Student: The target is UPF0235 protein EOO59_01235 from Cytophagales: MTLHLHAKPNARRNQLLPGPDGRWTVRLAAPPQAGQANAELLAFLAGVFGVPKRDVQLLSGHAAPFKKVEIRGLSDEAGTQLLARYGP

The starting nanobody is: QVQLVESGGGMVQPGGSLRLSCAASGFTSSKDFMSWVRRAPGKGPEWVSTIDLDNGITDYADSVKGRFTISRDNAKNTLYLQMNSLKPEDTALYYCAKEPDNGYPGFEYWGQGTQVTVSS

The predicted pose of the binder on its target:
């Protein structure tokens, strides 16, 4: 499954938050420098979706706040069910 | 048991202001994150703002930054959202939500929502 994200670094804890037009906001407990936020993002999403970190790949946005991430080893249905807990 | 009750919604004209309240009961953790999330007609949920109850740091969605202010009153155990310069696109059902303190992602508790309608 593929996620479109707006990444916000320098949070105290990681949060996955619903956003407009099917885009998610991810607040990250990492600084933005030296790829630290990207590494935290991939590890966080691996935990959220219950997949190995190697199955979470940054497809675009390595140096930008708007990112595209692929999550492998998960059906689109299973991923959608996991995401449902992040909204009313 | 945890309860969250939103209030303060209503109808306003563009450019108007409202203050939403979320009365919280059933917990006393100062380390919780609390958030406002809204759902516009025919759309999915959209995060609006978060406050860290431990250190008071706030964050906002880009669409509301500079117009909305999240705050809290610990003595009343109440979360607020001051909404200024309201636009028709702010029309939505606004929910108060609480995240678990243990770092597990997701919202554990929700209110019933309060309706905000902005129309000319």
């Amino acid at each position: 499954m593929t996620l479109h994200l707006h990444a916000k670094p320098n949070a105290r804890r990681n949060q996955l938050l619903p956003g407009p037009d099917g885009r998610w906001t991810v607040r990250l407990a990492a600084p933005p420098q030296a790829g630290q936020a990207n590494a935290e993002l991939l590890a966080f999403l691996a935990g959220v979706f219950g997949v190995p970190k190697r199955d979470v790949q940054l497809l675009s946005g390595h140096a930008a706040p708007f990112k595209k991430v692929e999550i492998r080893g998960l059906s689109d249905e299973a991923g959608t069910q996991l995401l449902a807990r992040y909204g009313p | 048991q945890v309860q969250l009750v939103e209030s303060g919604g209503g109808m306003v004209q563009p450019g108007g202001s409202l203050r939403l309240s979320c009365a919280a009961s059933g917990f006393t953790s100062s380390k919780d994150f609390m958030s406002w999330v809204r759902r516009a007609p025919g759309k999915g949920p959209e995060w609006v703002s978060t406050i860290d109850l431990d250190n008071g740091i706030t964050d906002y969605a880009d669409s509301v930054k500079g117009r909305f202010t999240i705050s809290r009153d610990n003595a009343k155990n109440t979360l607020y959202l001051q909404m200024n310069s309201l636009k028709p696109e702010d029309t939505a059902l606004y929910y108060c939500a609480k995240e678990p303190d243990n770092g597990y992602p997701g919202f554990e508790y929700w209110g019933q929502g309060t309706q905000v309608t902005v129309s000319s």

Tutor: All structures and outcomes here are computed, and none has been measured.

Student: What does the binder mutation T50→S do?

Tutor: It ranks far lower than the start. T50, in CDR2, only grazes target Q15 and R27, yet with serine the binder has no reliable placement. Threonine's methyl may support local packing, but these light contacts don't explain so large a loss.

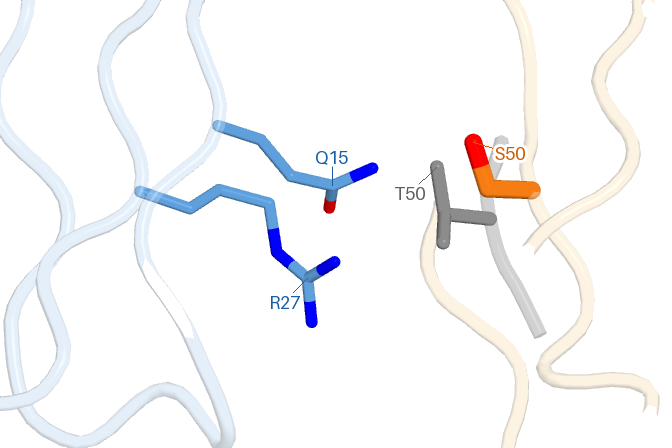
T50→S near target Q15 and R27, with the old side chain gray, the new one orange and target residues blue. The close-ups each come from a single predicted structure, whose polar contacts are dashed; some don't hold up in repeat predictions, and the text doesn't count them.

Student: And Y104→E + F107→P, in CDR3?

Tutor: Predicted binding is greatly reduced. Y104 hydrogen-bonds to and rests against target R85, while F107 lies against target L17 and Y86. With both rings gone, no dependable complex emerges, and the pair cannot show which mutation is responsible.

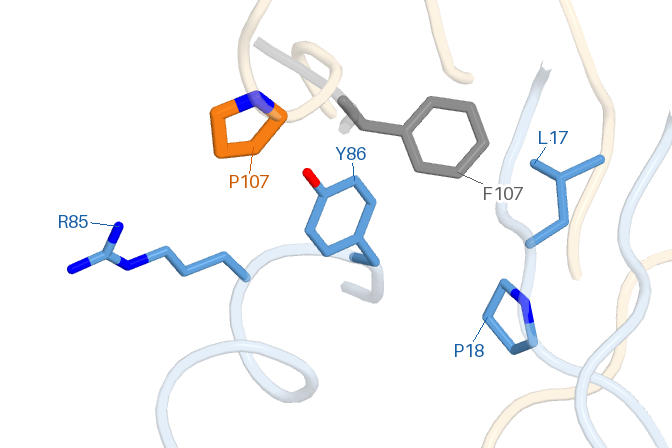
F107→P with target L17, P18, R85 and Y86.

Student: What about P105→L?

Tutor: It ranks higher and becomes the incumbent. Proline sits against target F44 and Y86, whereas leucine only brushes R85 and Y86. The new contacts come from its CDR3 neighbors: Y104 reaches target F44, and the backbones of D101 and G103 hydrogen-bond to target R13 and Y86, respectively. Removing proline's constraint probably lets the loop settle differently.

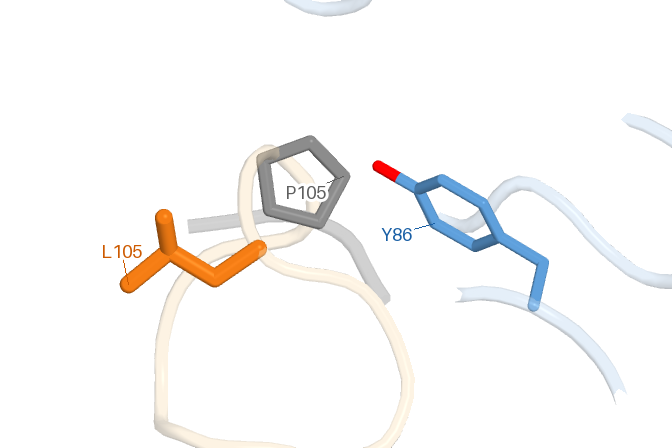
P105→L near target Y86, with the old binder laid onto the new pose.

Student: Keeping L105, how does Y104→E + G106→Y fare?

Tutor: That is a large predicted loss. Y104 lies on target helix residues F44, G47 and V48, while glutamate finds no lasting contact, plausibly because its charge suits this nonpolar patch poorly. Y106 presses on target R85 and Y86, but binder E99, D101 and G103 lose their hydrogen bonds to the target.

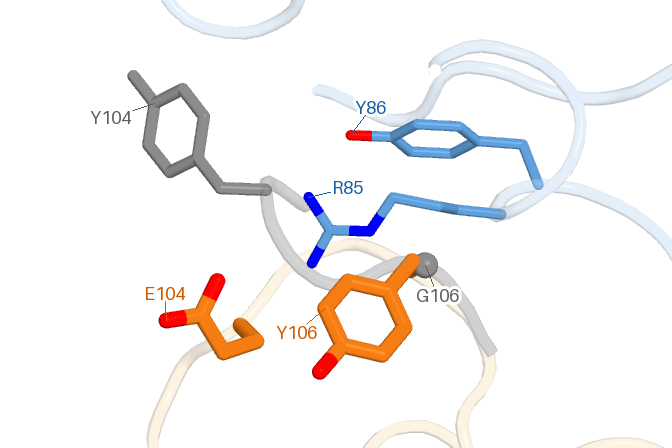
Y104→E + G106→Y beside target R85 and Y86.

Student: What happens with D59→W?

Tutor: The calculation strongly disfavors it. D59, in CDR2, forms salt bridges with target K8 and R27. Tryptophan removes the complementary charge and adds bulk, and either could explain why the binder cannot be placed with confidence.

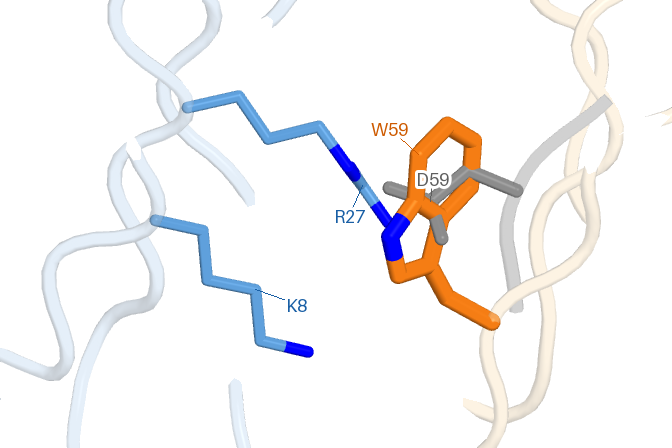
D59→W with target K8 and R27.

Student: And G106→Y alone?

Tutor: It ranks lower. Tyrosine leans on target R85 and Y86, which glycine hardly reaches, but binder D101, G103 and F107 lose backbone hydrogen bonds to the target. Glycine may permit the loop shape those bonds need. The earlier pair fares worse still, suggesting that Y104→E adds its own cost.

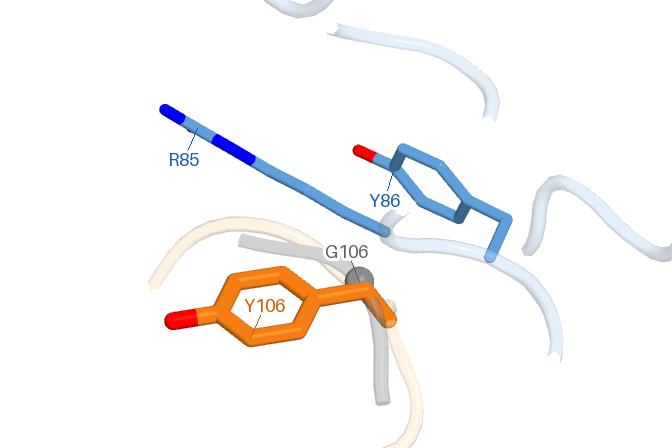
G106→Y beside target R85 and Y86.

Student: How about L105→S + G106→D?

Tutor: The pair is predicted to destabilize the complex severely. Both original residues only skim target R85 and Y86, and their polar replacements yield no trustworthy pose. A disturbed loop is plausible, though the two effects cannot be separated.

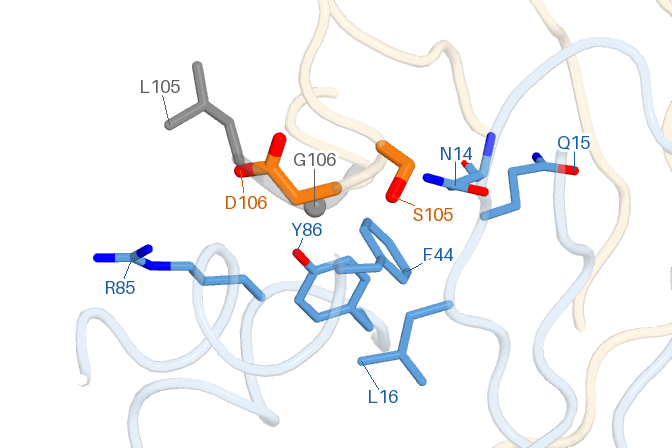
L105→S + G106→D with target residues including L16, F44, R85 and Y86.

Student: What does G106→F give?

Tutor: A predicted loss. The ring meets target Y86, but binder G103 and F107 lose their backbone hydrogen bonds to target Y86 and R85. As with tyrosine, added packing seems to come at the expense of backbone fit.

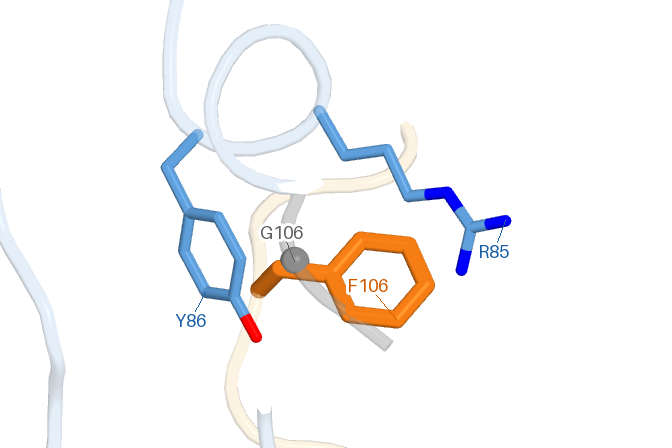
G106→F beside target R85 and Y86.

Student: And F33→L + D54→T?

Tutor: Predicted binding is improved, so both join L105 in the incumbent. In CDR1, leucine keeps phenylalanine's contacts with target R13 and Q15. In CDR2, D54 scarcely meets target R12, whereas T54 hydrogen-bonds to R13. That arginine also gains a salt bridge with binder D52 and a hydrogen bond with the K31 backbone, while binder D101 trades its backbone bond for packing. Better enclosure of R13 may explain the gain, but neither mutation can be credited alone.

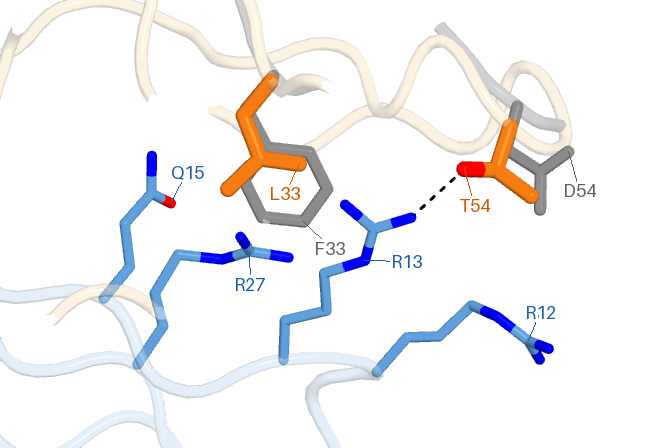
F33→L + D54→T with target R12, R13, Q15 and R27.

Student: What if L105→P restores the proline?

Tutor: The variant ranks lower. Proline again rests on target F44 and Y86, and adds a backbone hydrogen bond to Y86. However, binder G103 loses its own bond to Y86, and D52 and T54 lose their polar links to target R13. Proline's local fit apparently costs contacts across the interface.

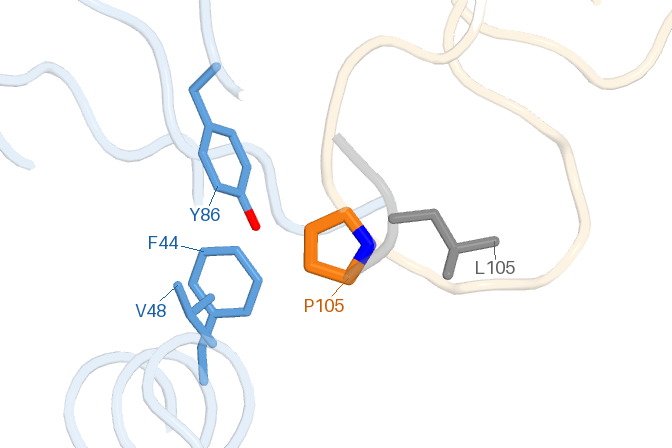
L105→P with target F44, V48 and Y86.

Student: How does D32→S do?

Tutor: Predicted binding is reduced. Either residue at this CDR1 position makes only glancing contact with target R13. Yet R13 loses its salt bridge with binder D52, its hydrogen bond with T54 and its packing with D101, regaining only the D101 backbone bond. D32 may help organize this network indirectly.

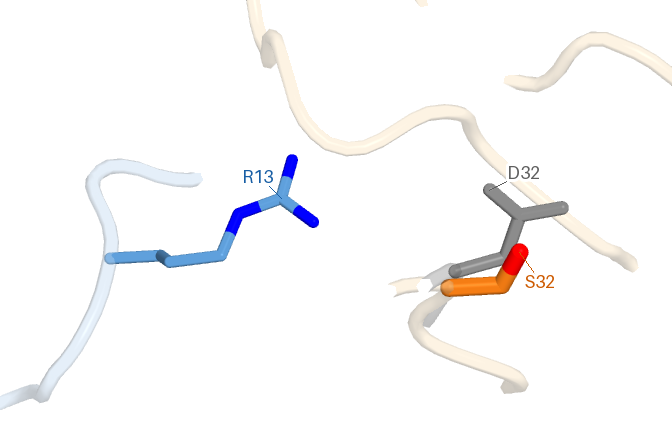
D32→S near target R13.

Student: And F107→P alone?

Tutor: It is favored by the calculation and enters the incumbent. Phenylalanine contacts target L17 and Y86 and makes a backbone hydrogen bond with R85, while proline merely brushes R85 and Y86. Binder W110 now settles against target Y86, although binder K65 moves near the like charge of target K8. The contacts don't clearly explain the gain; proline may stiffen a useful loop shape. This casts suspicion on Y104→E in their earlier pairing, though the background differs.

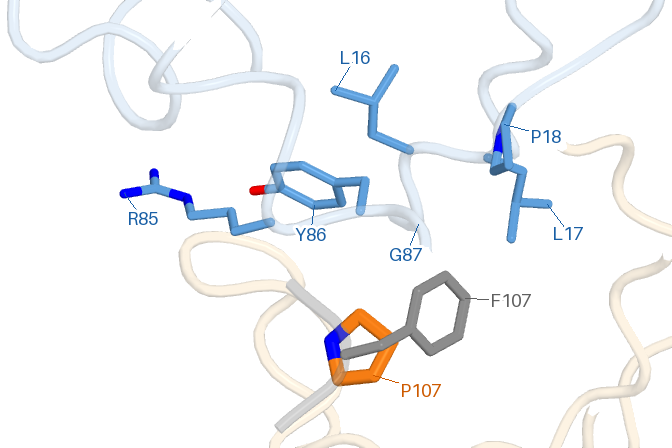
F107→P with target L16, L17, P18, R85, Y86 and G87.

Student: What about L33→V?

Tutor: It ranks far lower. Leucine fits against target R13 and Q15, and the shorter valine hardly reaches either. Since phenylalanine also makes these contacts, the position seems to need reach as well as nonpolar character.

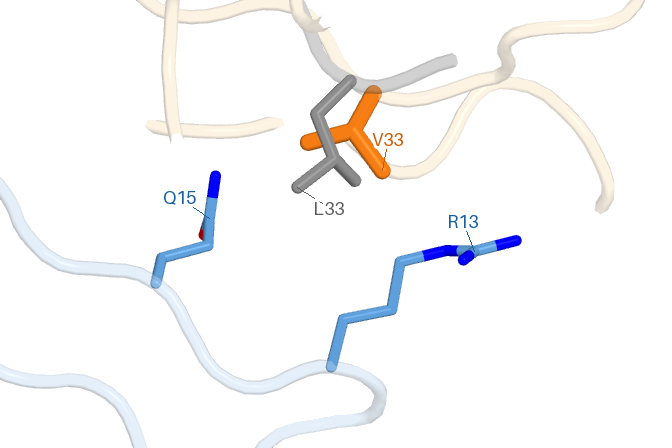
L33→V with target R13 and Q15.

Student: And T50→N + Y104→V?

Tutor: The calculation disfavors the pair. Asparagine preserves threonine's hydrogen bond to target Q15. Valine keeps contact with target F44 and bonds through its backbone to R85 and Y86, but no longer covers G47 and V48. Despite new hydrogen bonds elsewhere, binder S35 loses its bond to target Q15, and W47 leaves target T25 and R27. Either mutation could be responsible.

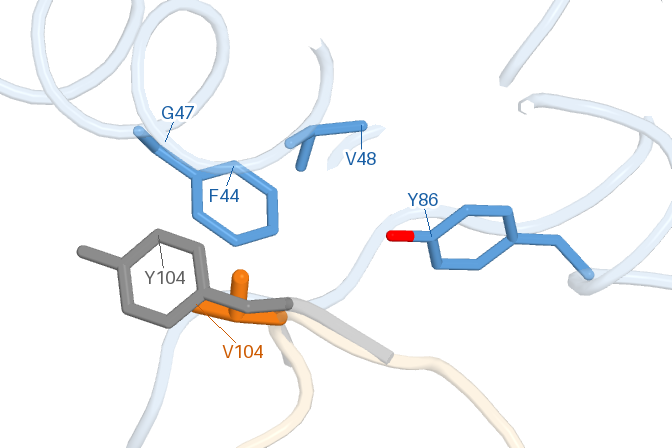
Y104→V with target F44, G47, V48 and Y86.

Student: What does D52→R do?

Tutor: It is predicted to destabilize the complex greatly. Aspartate forms salt bridges with target R12 and R13. Arginine would bring a positive charge up against both, a likely reason no convincing pose remains.

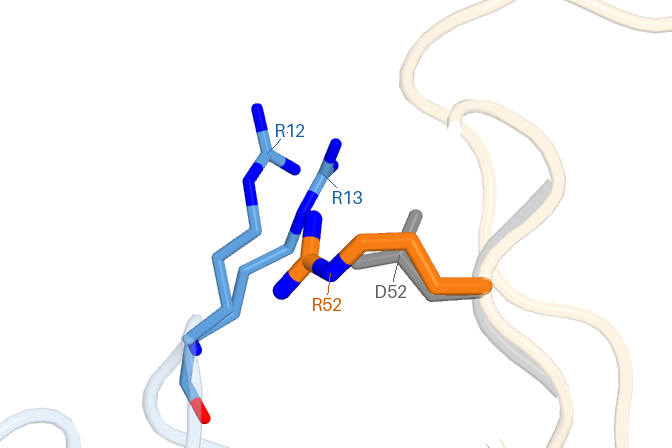
D52→R near target R12 and R13.

Student: And D52→K + D101→N?

Tutor: Another large predicted loss, with no reliable placement. Lysine reverses the charge facing target R12 and R13, and asparagine removes the charge behind D101's salt bridge to R13. This fits the D52→R result, though the share due to D101→N is unknown.

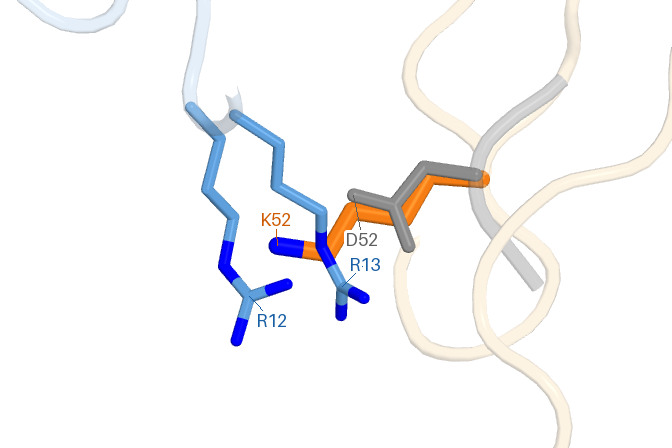
D52→K near target R12 and R13.

Student: How does L105→V compare?

Tutor: Predicted binding is essentially unchanged, so the incumbent keeps leucine. Where leucine makes little contact, valine nestles against target L16, V48 and Y86 and forms a backbone hydrogen bond with L16. Binder E108 also gains a salt bridge to target R85. However, binder D52 loses its bridge to target R13, and W47 its packing on target P18, so the changes appear to cancel.

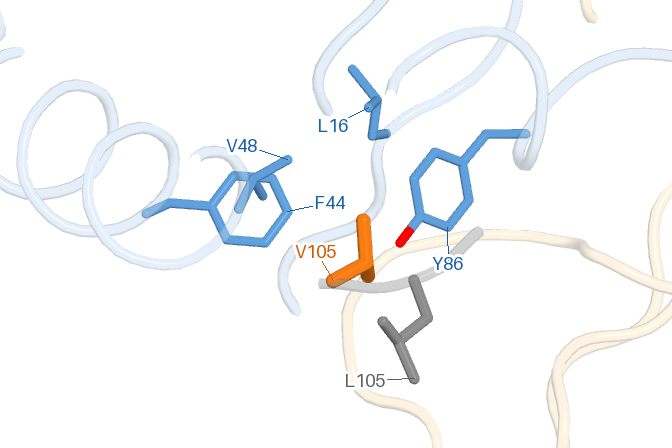
L105→V with target L16, F44, V48 and Y86.

Student: Which design ranks highest overall?

Tutor: The one carrying F33→L + D54→T + P105→L + F107→P, which ranks far higher than the start and has a confidently predicted interface: QVQLVESGGGMVQPGGSLRLSCAASGFTSSKDLMSWVRRAPGKGPEWVSTIDLTNGITDYADSVKGRFTISRDNAKNTLYLQMNSLKPEDTALYYCAKEPDNGYLGPEYWGQGTQVTVSS

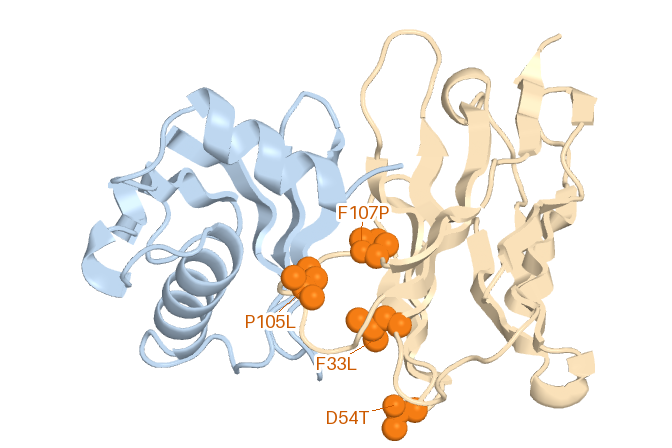
The final complex, with the target pale blue, the binder pale orange and side chains that differ from the start as orange spheres.

Student: So what does this target want from a binder?

Tutor: The predictions favor acidic residues facing its basic ones: binder D52 at target R12 and R13, D101 at R13, and D59 at K8 and R27, with binder D32 in support. They also favor leucine's reach at position 33 and threonines at 50 and 54, which hydrogen-bond to target Q15 and R13. In the framework, W47 lies across target K8, L17, P18, T25 and R27, while P45, Y95 and W110 gather around target P88.

In CDR3, they favor tyrosine at 104 covering target F44, G47 and V48, followed by leucine or valine at 105, glycine at 106 and proline at 107. They disfavor positive charge at 52, tryptophan at 59, shorter side chains at 33 or 50, proline at 105, aromatic rings at 106 and probably glutamate at 104.